Designing a minibinder against a DUF4286 domain-containing protein

The target is a DUF4286 domain-containing protein from Archangiaceae.

Target sequence: MKTALYSVTIEVAPGSEEAWNRWHEDIHVPEVLRQPGFLRCRKWKDTAKAADGWVRYVCHFELTSLEAVEHYVASDAAKHLRAESDKHFGYVTRPSRAVLTEVASFG

Starting binder: SKEKIPVVAYVAKEGEDAELYLNFKNPGSEIVPGPPFKAKSLEEIKKKIVEVVESRGFKVLEMKLEAIYDVIFAEGKPGKLIFFKLIVEKQ

Predicted complex (target, then binder):
């Protein structure tokens, strides 16, 4: 069974970057990773800024299958986790999401 | 002997209104949201953290204030995020 990626891109206001990263890494991501089907997360910082100077981060969440991603996205846990992020950082973050399956690999 | 567990305590504060989250950092990390509470000072916040940790059957061995951030919460509301690092021991 092939794993799938749930890719979350977060643009963060520069003045909120330190606070958001601390919360995101210490509280939010660990809580997401406890949900069924999550294997790991790799968090990346884009070296280019958004047009308005916000800083872009990308989280690649790997899950056991595409079905696991679909179940998480539809779950009450995902709704709660998004609401928590919006409550604390909704004014200073701009998230977007993609669900990805592997087409090919090279090595 | 008893296992010592690192814990991150995260407090989101708007005026006197506060929310607490605890991340127990051992294999299988556990996030524990505490009930909303009122606090006027760091001492009241520390007391609440100890109360919640003890209610779960742990003893606080160490507690350090790590950071305070001035932030803007949803709807443009100013507030604070306060982080503590703890070492606790299961009783």
């Amino acid at each position: 069974m092939k794993t799938a990626l749930y890719s979350v891109t977060i643009e963060v206001a520069p003045g909120s970057e330190e606070a958001w990263n601390r919360w995101h890494e210490d509280i939010h991501v660990p809580e997401v990773l406890r949900q069924p089907g999550f294997l790991r997360c790799r968090k990346w910082k884009d070296t280019a800024k958004a047009a308005d100077g916000w800083v872009r981060y990308v989280c690649h969440f790997e899950l056991t299958s595409l079905e696991a991603v679909e179940h998480y996205v539809a779950s009450d846990a995902a709704k709660h986790l998004r609401a928590e992020s919006d409550k604390h950082f909704g004014y200073v973050t701009r998230p977007s999401r993609a669900v990805l399956t592997e087409v090919a690999s090279f090595g | 002997s008893k296992e010592k567990i690192p814990v991150v305590a995260y407090v989101a504060k708007e005026g006197e209104d506060a929310e607490l989250y605890l991340n127990f950092k051992n294999p299988g990390s556990e996030i524990v949201p505490g009930p909303p509470f009122k606090a006027k000072s760091l001492e009241e916040i520390k007391k609440k953290i100890v109360e919640v940790v003890e209610s779960r059957g742990f003893k606080v061995l160490e507690m350090k204030l790590e950071a305070i951030y001035d932030v803007i919460f949803a709807e443009g509301k100013p507030g604070k995020l306060i982080f503590f690092k703890l070492i606790v021991e299961k009783q």

Every structure and outcome here comes from computational prediction, and none has been measured in an experiment.

What does the binder mutation E75K do to the strength of the complex? Nothing notable, the prediction says. E75 sits in a loop and only grazes the target's Y91, while the lysine finds no lasting partner. So peripheral a position seems able to take either charge. The starting design remains our reference, the best design so far, on which each step builds.

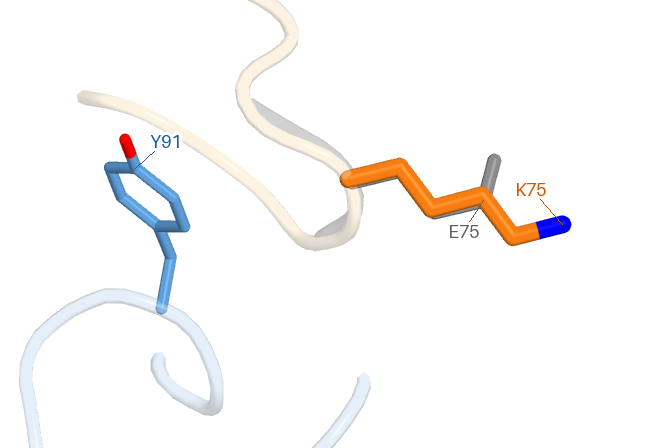
E75K near the target's Y91, with the old side chain in gray, the new one in orange and the target in blue. Throughout, dashed lines are the polar contacts of just the one model drawn; the description keeps to bonds found in a majority of the models.

The E66D variant and the reference bind about equally: true or false? False; the variant is predicted to bind better. On the binder's fourth strand, glutamate hardly meets the target's R22, whereas aspartate forms a salt bridge with it. The shorter side chain probably places the same charge more suitably. Meanwhile, binder Y69 loses its hydrogen bond to that arginine, and binder I31 gains contact with target P30. We carry E66D forward.

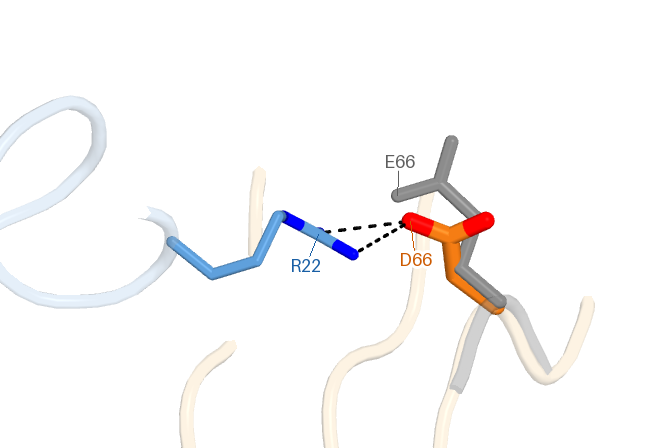
E66D beside the target's R22.

Which word fits the binding of the V71Y variant, stronger or weaker? Stronger, as computed. Valine, also on the fourth strand, only brushes the target's A19. Tyrosine lies against target F89 and hydrogen-bonds to the backbone of target H88, so its reach and hydroxyl plausibly explain the gain. Nearby contacts shift: binder A74 replaces I72 against target Y91, and binder F73 leaves target H88. Binder I31 also lets go of target P30. This variant becomes the reference.

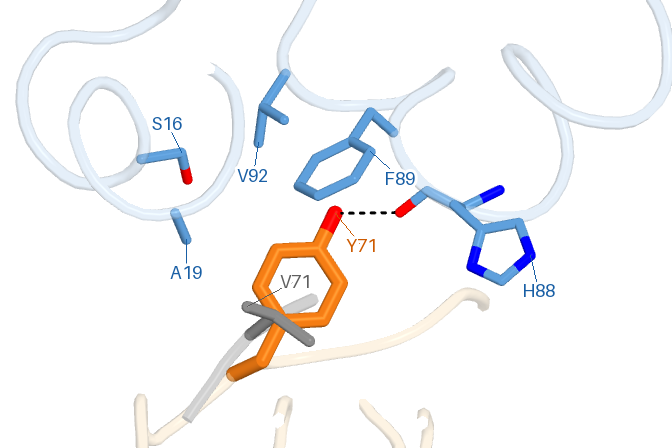
V71Y among the target's A19, H88 and F89.

Suppose I say that I31S makes a better binder. Do you agree? You should disagree; it is predicted to bind worse. Isoleucine on the third strand rests against the target's I27 and E31, and serine keeps only the latter. Losing that hydrophobic contact likely costs more than the packing gained elsewhere repays, so isoleucine stays.

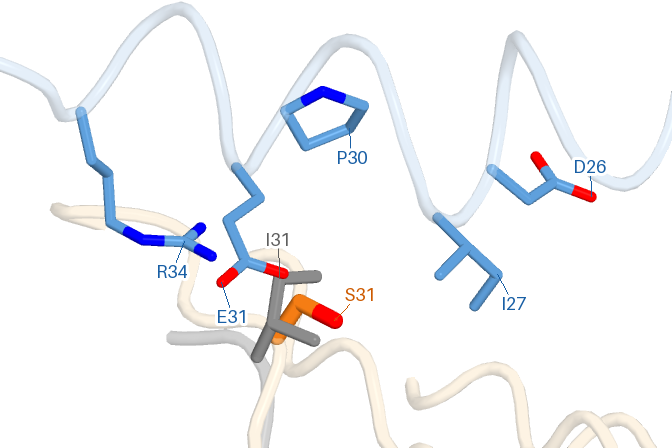
I31S facing the target's I27, P30 and E31.

How does a variant combining Y10A, Y71T and F83L compare with the reference? It falls far short in predicted affinity. In the reference, binder Y10 touches the target's W23, I27 and H88, binder Y71 meets its H88 and F89, and binder F83 covers its R22 and W23. The variant cannot be placed reliably on the target, so its contacts are unknown. Removing so much aromatic surface is a plausible cause, but this step cannot apportion the blame. We keep none of these mutations.

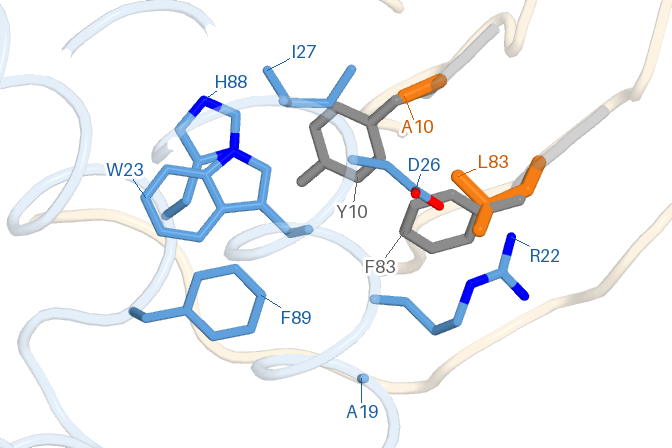
Y10A and F83L, with the variant laid onto the earlier design's pose, near the target's R22, W23, I27 and H88.

Would S29R change how the binder holds the target? Yes, the modelled hold is much weaker. The backbone of S29, on the third strand, hydrogen-bonds to the target's R34, while arginine here makes no stable contact. Repulsion between the two arginines may be responsible. Serine stays.

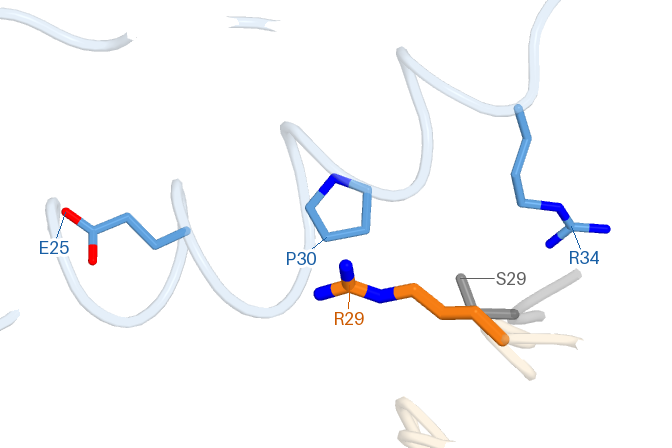
S29R with the target's E25, P30 and R34.

What does Y71M do to the complex? It weakens the predicted binding. Methionine still lies against the target's F89 but loses tyrosine's hydrogen bond to the backbone of target H88. Binder A12 and F73 pick up contact with that histidine, apparently without making up the difference. In this setting the ring and hydroxyl seem to offer more than hydrophobic bulk alone, and we keep tyrosine.

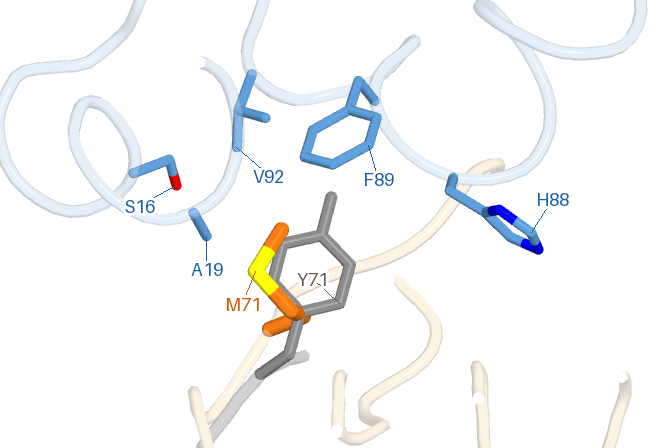
Y71M among the target's A19, H88 and F89.

True or false: V8Y leaves binding about where it is? False; the computed binding is far worse. Either residue, on the first strand, touches the target's D26, but with tyrosine the salt bridge from binder K25 to that aspartate disappears. The large ring may crowd this spot, and new backbone hydrogen bonds to target K87 and Y91 do not rescue it. Valine stays.

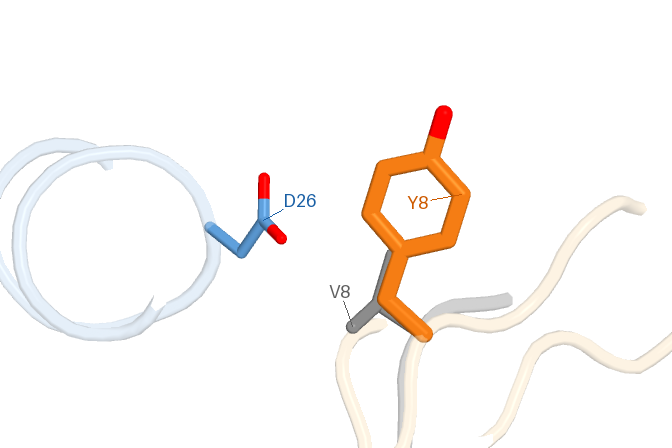
V8Y beside the target's D26.

Is binding stronger or weaker with A67E? Weaker, by prediction, so we retain alanine. Both side chains, on the fourth strand, merely skim the target's R22, and the contacts do not explain the loss. Notice that putting an acid near an arginine does not guarantee a salt bridge.

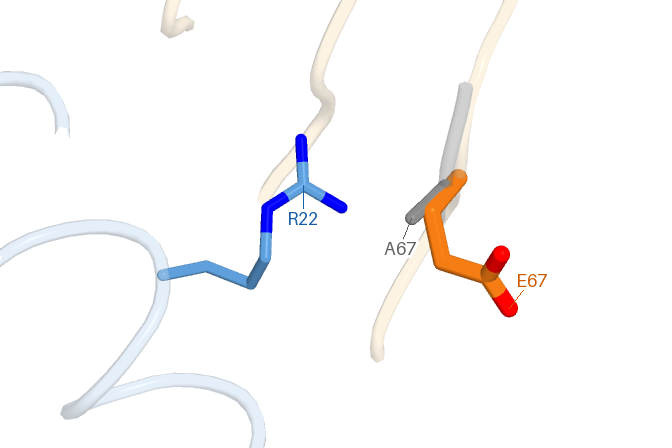
A67E near the target's R22.

Y10M, G28K and Y71V together make a better binder: agree or disagree? Agree; the prediction improves. On the first strand, methionine keeps the hydrophobic contacts with target W23 and I27 but gives up target H88. In a loop, lysine lies against target R34, where glycine had no regular contact. Valine at binder position 71 surrenders tyrosine's contacts and again only grazes target A19. Elsewhere, binder Y21, I31 and I72 gain packing on target E84, P30 and Y91, respectively. No single mutation can take the credit, and all three enter the reference.

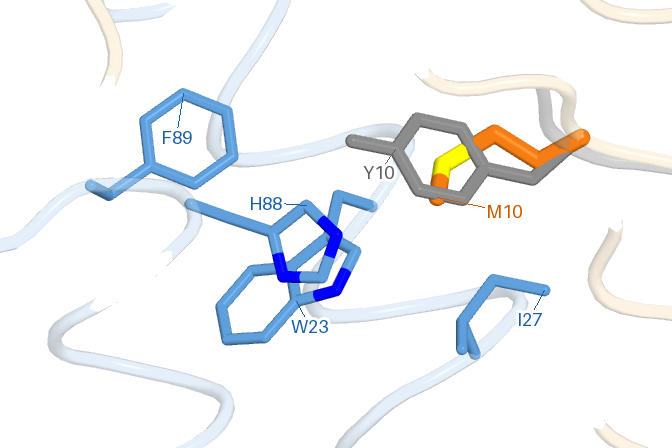
Y10M facing the target's W23, I27, H88 and F89.

How does I31S compare with this new reference in affinity? It is predicted to fall far short. Isoleucine now touches the target's I27, P30 and E31. With serine, the binder adopts a different pose, in which that residue meets target G15 and S16 and makes a backbone hydrogen bond to the glycine. This suggests that isoleucine helps fix the binder's position, and we keep it.

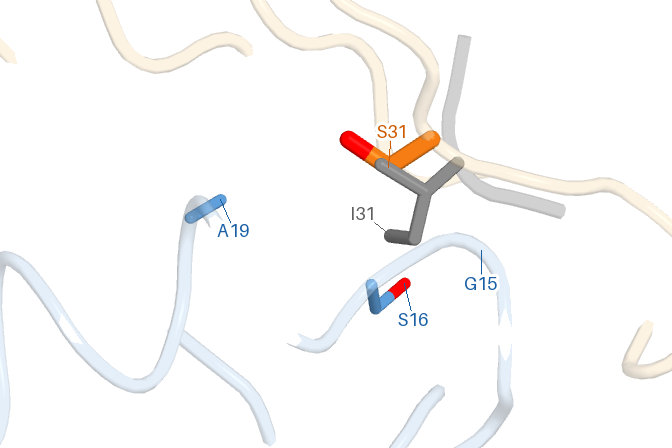
I31S, with the old binder laid onto the new pose, near the target's G15, S16 and A19.

Would E19D make the binder bind any differently? No, essentially no differently in the prediction. Both acids form a salt bridge from the second strand to the target's K87, whose flexible side chain can presumably accommodate either length. The reference keeps glutamate.

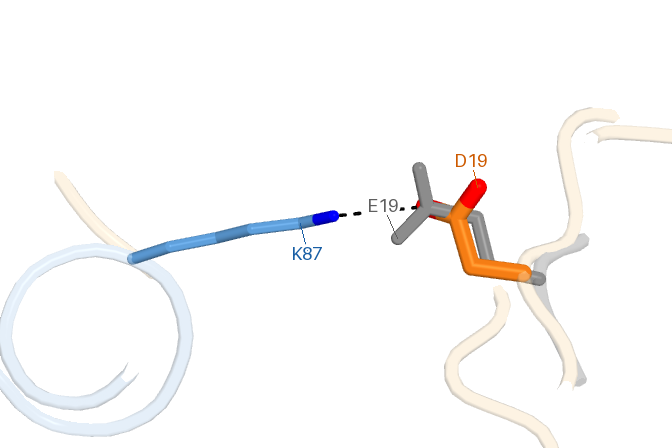
E19D beside the target's K87.

What effect does K77E have on the strength of the complex? None of note is predicted. Neither residue at this fifth-strand position keeps in contact with the target, which probably explains why reversing the charge matters so little. Lysine stays.

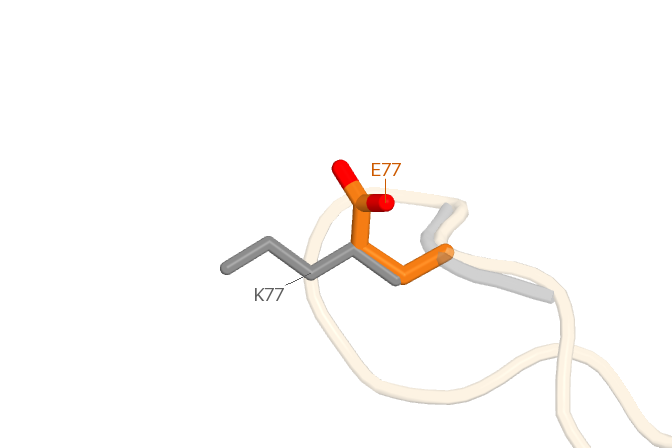
K77E, with no target residue close enough to be drawn.

The S29Y variant binds about as well as the reference: true or false? True, as modelled. Tyrosine preserves the hydrogen bond to the target's R34, which uses the binder's backbone and so does not require serine. Since a bulky ring is tolerated, the earlier trouble with arginine looks more like charge than size, although the reference has changed in between. We stay with serine.

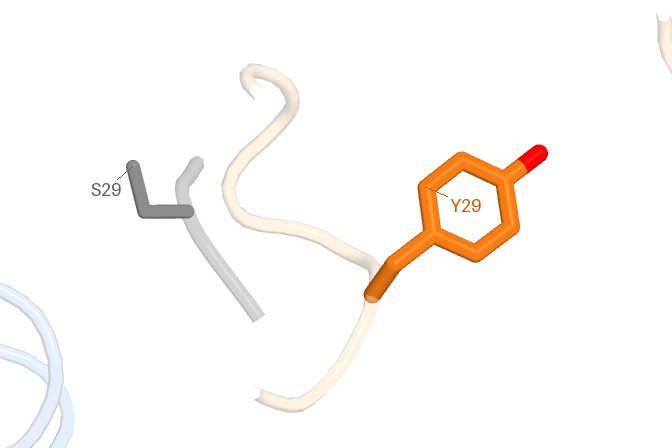
S29Y, with the old binder laid onto the new pose and no target residue close enough to be drawn.

Which would you pick for I31W, stronger binding or weaker? Weaker is the computed answer. Tryptophan keeps contact with the target's E31 but loses its I27 and P30. With both a small polar residue and a large aromatic one faring worse, the site appears to reward isoleucine's shape as well as its hydrophobicity. The reference is unchanged.

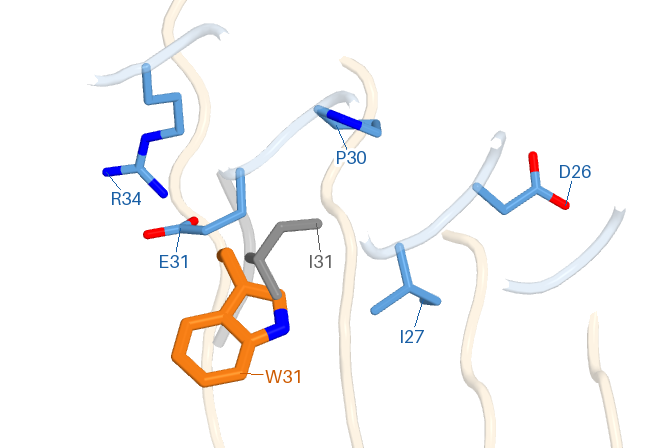
I31W facing the target's I27, P30 and E31.

Would you agree that P6R improves on the reference? The prediction disagrees; binding is much worse. Proline on the first strand has no lasting target contact, while arginine forms a salt bridge with target D26. However, binder V8 leaves that aspartate for target I27, binder M10 shifts from target I27 to H88, and binder Y21 loses its packing on target E84. The new bridge may come at the price of the surrounding fit, or proline may help shape the strand. We keep proline.

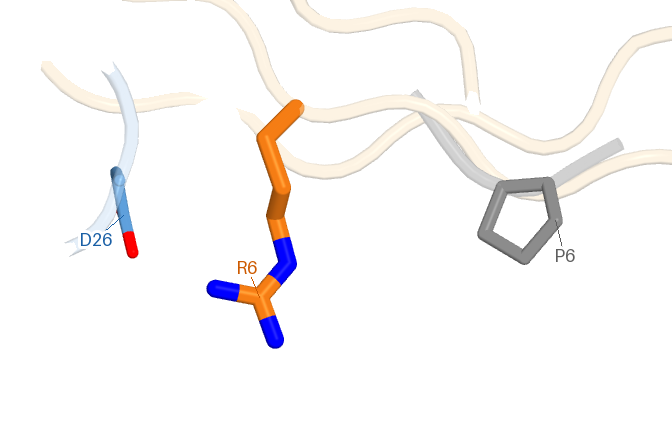
P6R, with the old binder laid onto the new pose, beside the target's D26.

Where does F83A stand against the reference? It falls short in predicted affinity. Phenylalanine on the fifth strand presses against the target's R22, which alanine scarcely reaches, and nearby binder L81 moves from target F89 to A19. The ring likely both fills space and supports its neighbor, so it stays.

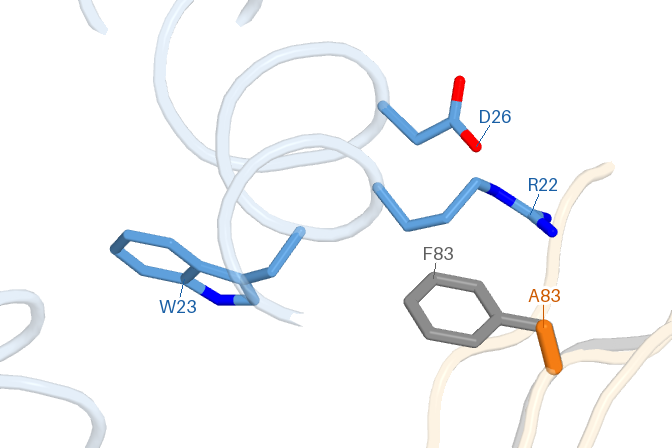
F83A near the target's R22, W23 and D26.

Would the binder hold the target any differently with Y69P? Yes, far more weakly, according to the prediction. Tyrosine spans the target's E18, A19 and R22, and proline retains only the first two. Proline also lacks a backbone hydrogen-bond donor and may distort the fourth strand, which carries several interface residues. Tyrosine stays.

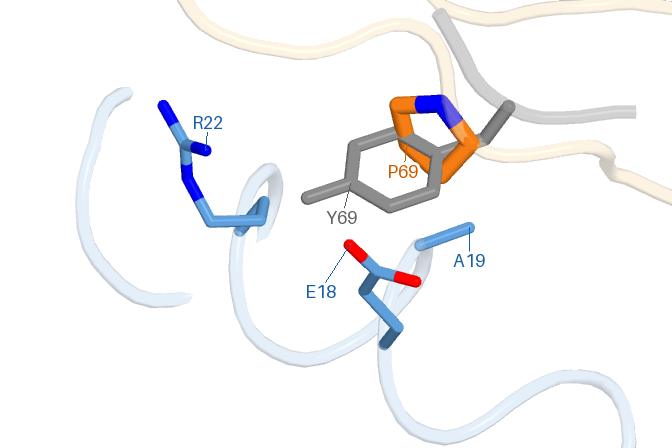
Y69P facing the target's E18, A19 and R22.

What does D66T do to the strength of the complex? Nothing notable, as computed. Threonine replaces the salt bridge to the target's R22 with a hydrogen bond. Taken with glutamate's poorer showing, this suggests that a short polar side chain matters more here than a negative charge. The reference keeps aspartate.

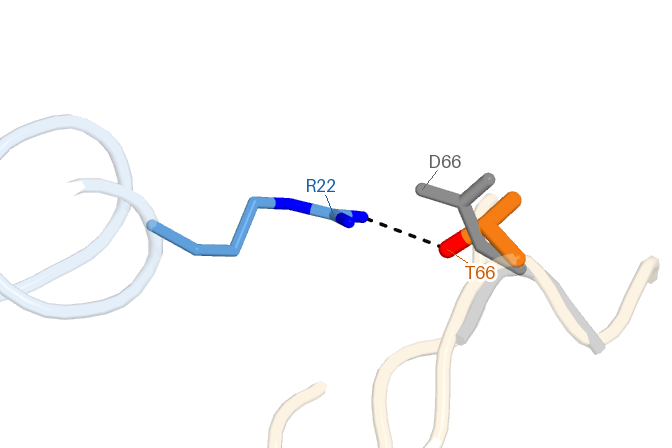
D66T beside the target's R22.

The best design overall is therefore the one from the step combining Y10M, G28K and Y71V. It differs from the start by Y10M, G28K and E66D, since position 71 has returned to valine. It is predicted to bind far better than the start, and its interface is modelled with confidence.

Final binder: SKEKIPVVAMVAKEGEDAELYLNFKNPKSEIVPGPPFKAKSLEEIKKKIVEVVESRGFKVLEMKLDAIYDVIFAEGKPGKLIFFKLIVEKQ

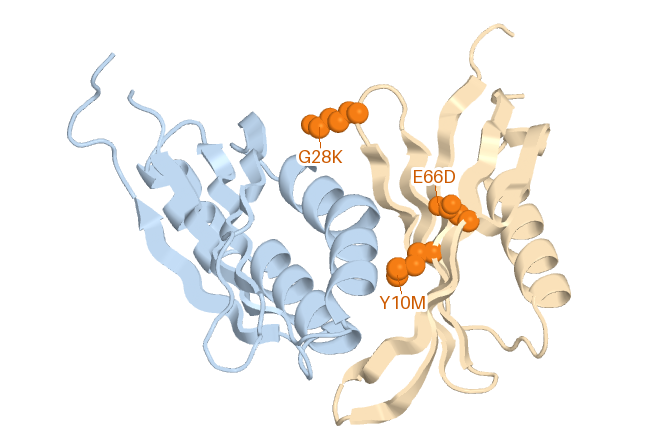
The whole final complex, with the target in pale blue, the binder in pale orange and the side chains changed by Y10M, G28K and E66D as orange spheres.

So what does this target want from a binder? The predictions favor a sheet that lays well-fitted hydrophobic side chains against the target's helices. The clearest cases are isoleucine at binder position 31, against target I27, P30 and E31; tyrosine at 69, across target E18, A19 and R22; and phenylalanine at 83, on that same arginine. Methionine at 10, against target W23 and I27, is favored in combination with lysine at 28 and valine at 71, although tyrosine is the preferred residue at 71 in the earlier setting.

Among polar contacts, the predictions favor a short partner for target R22 at binder position 66, either acid at 19 for target K87, and a backbone hydrogen bond from 29 to target R34. Binder Y21, N23, I72, F73, A74 and L81 also line the interface, but no step tests alternatives there.

The predictions argue against serine or tryptophan at binder position 31, alanine at 83, proline at 69, a bulky tyrosine at 8, glutamate at 67, arginine at 6 or 29, and stripping several aromatic side chains at once. They favor judging each new contact together with what happens to the packing around it.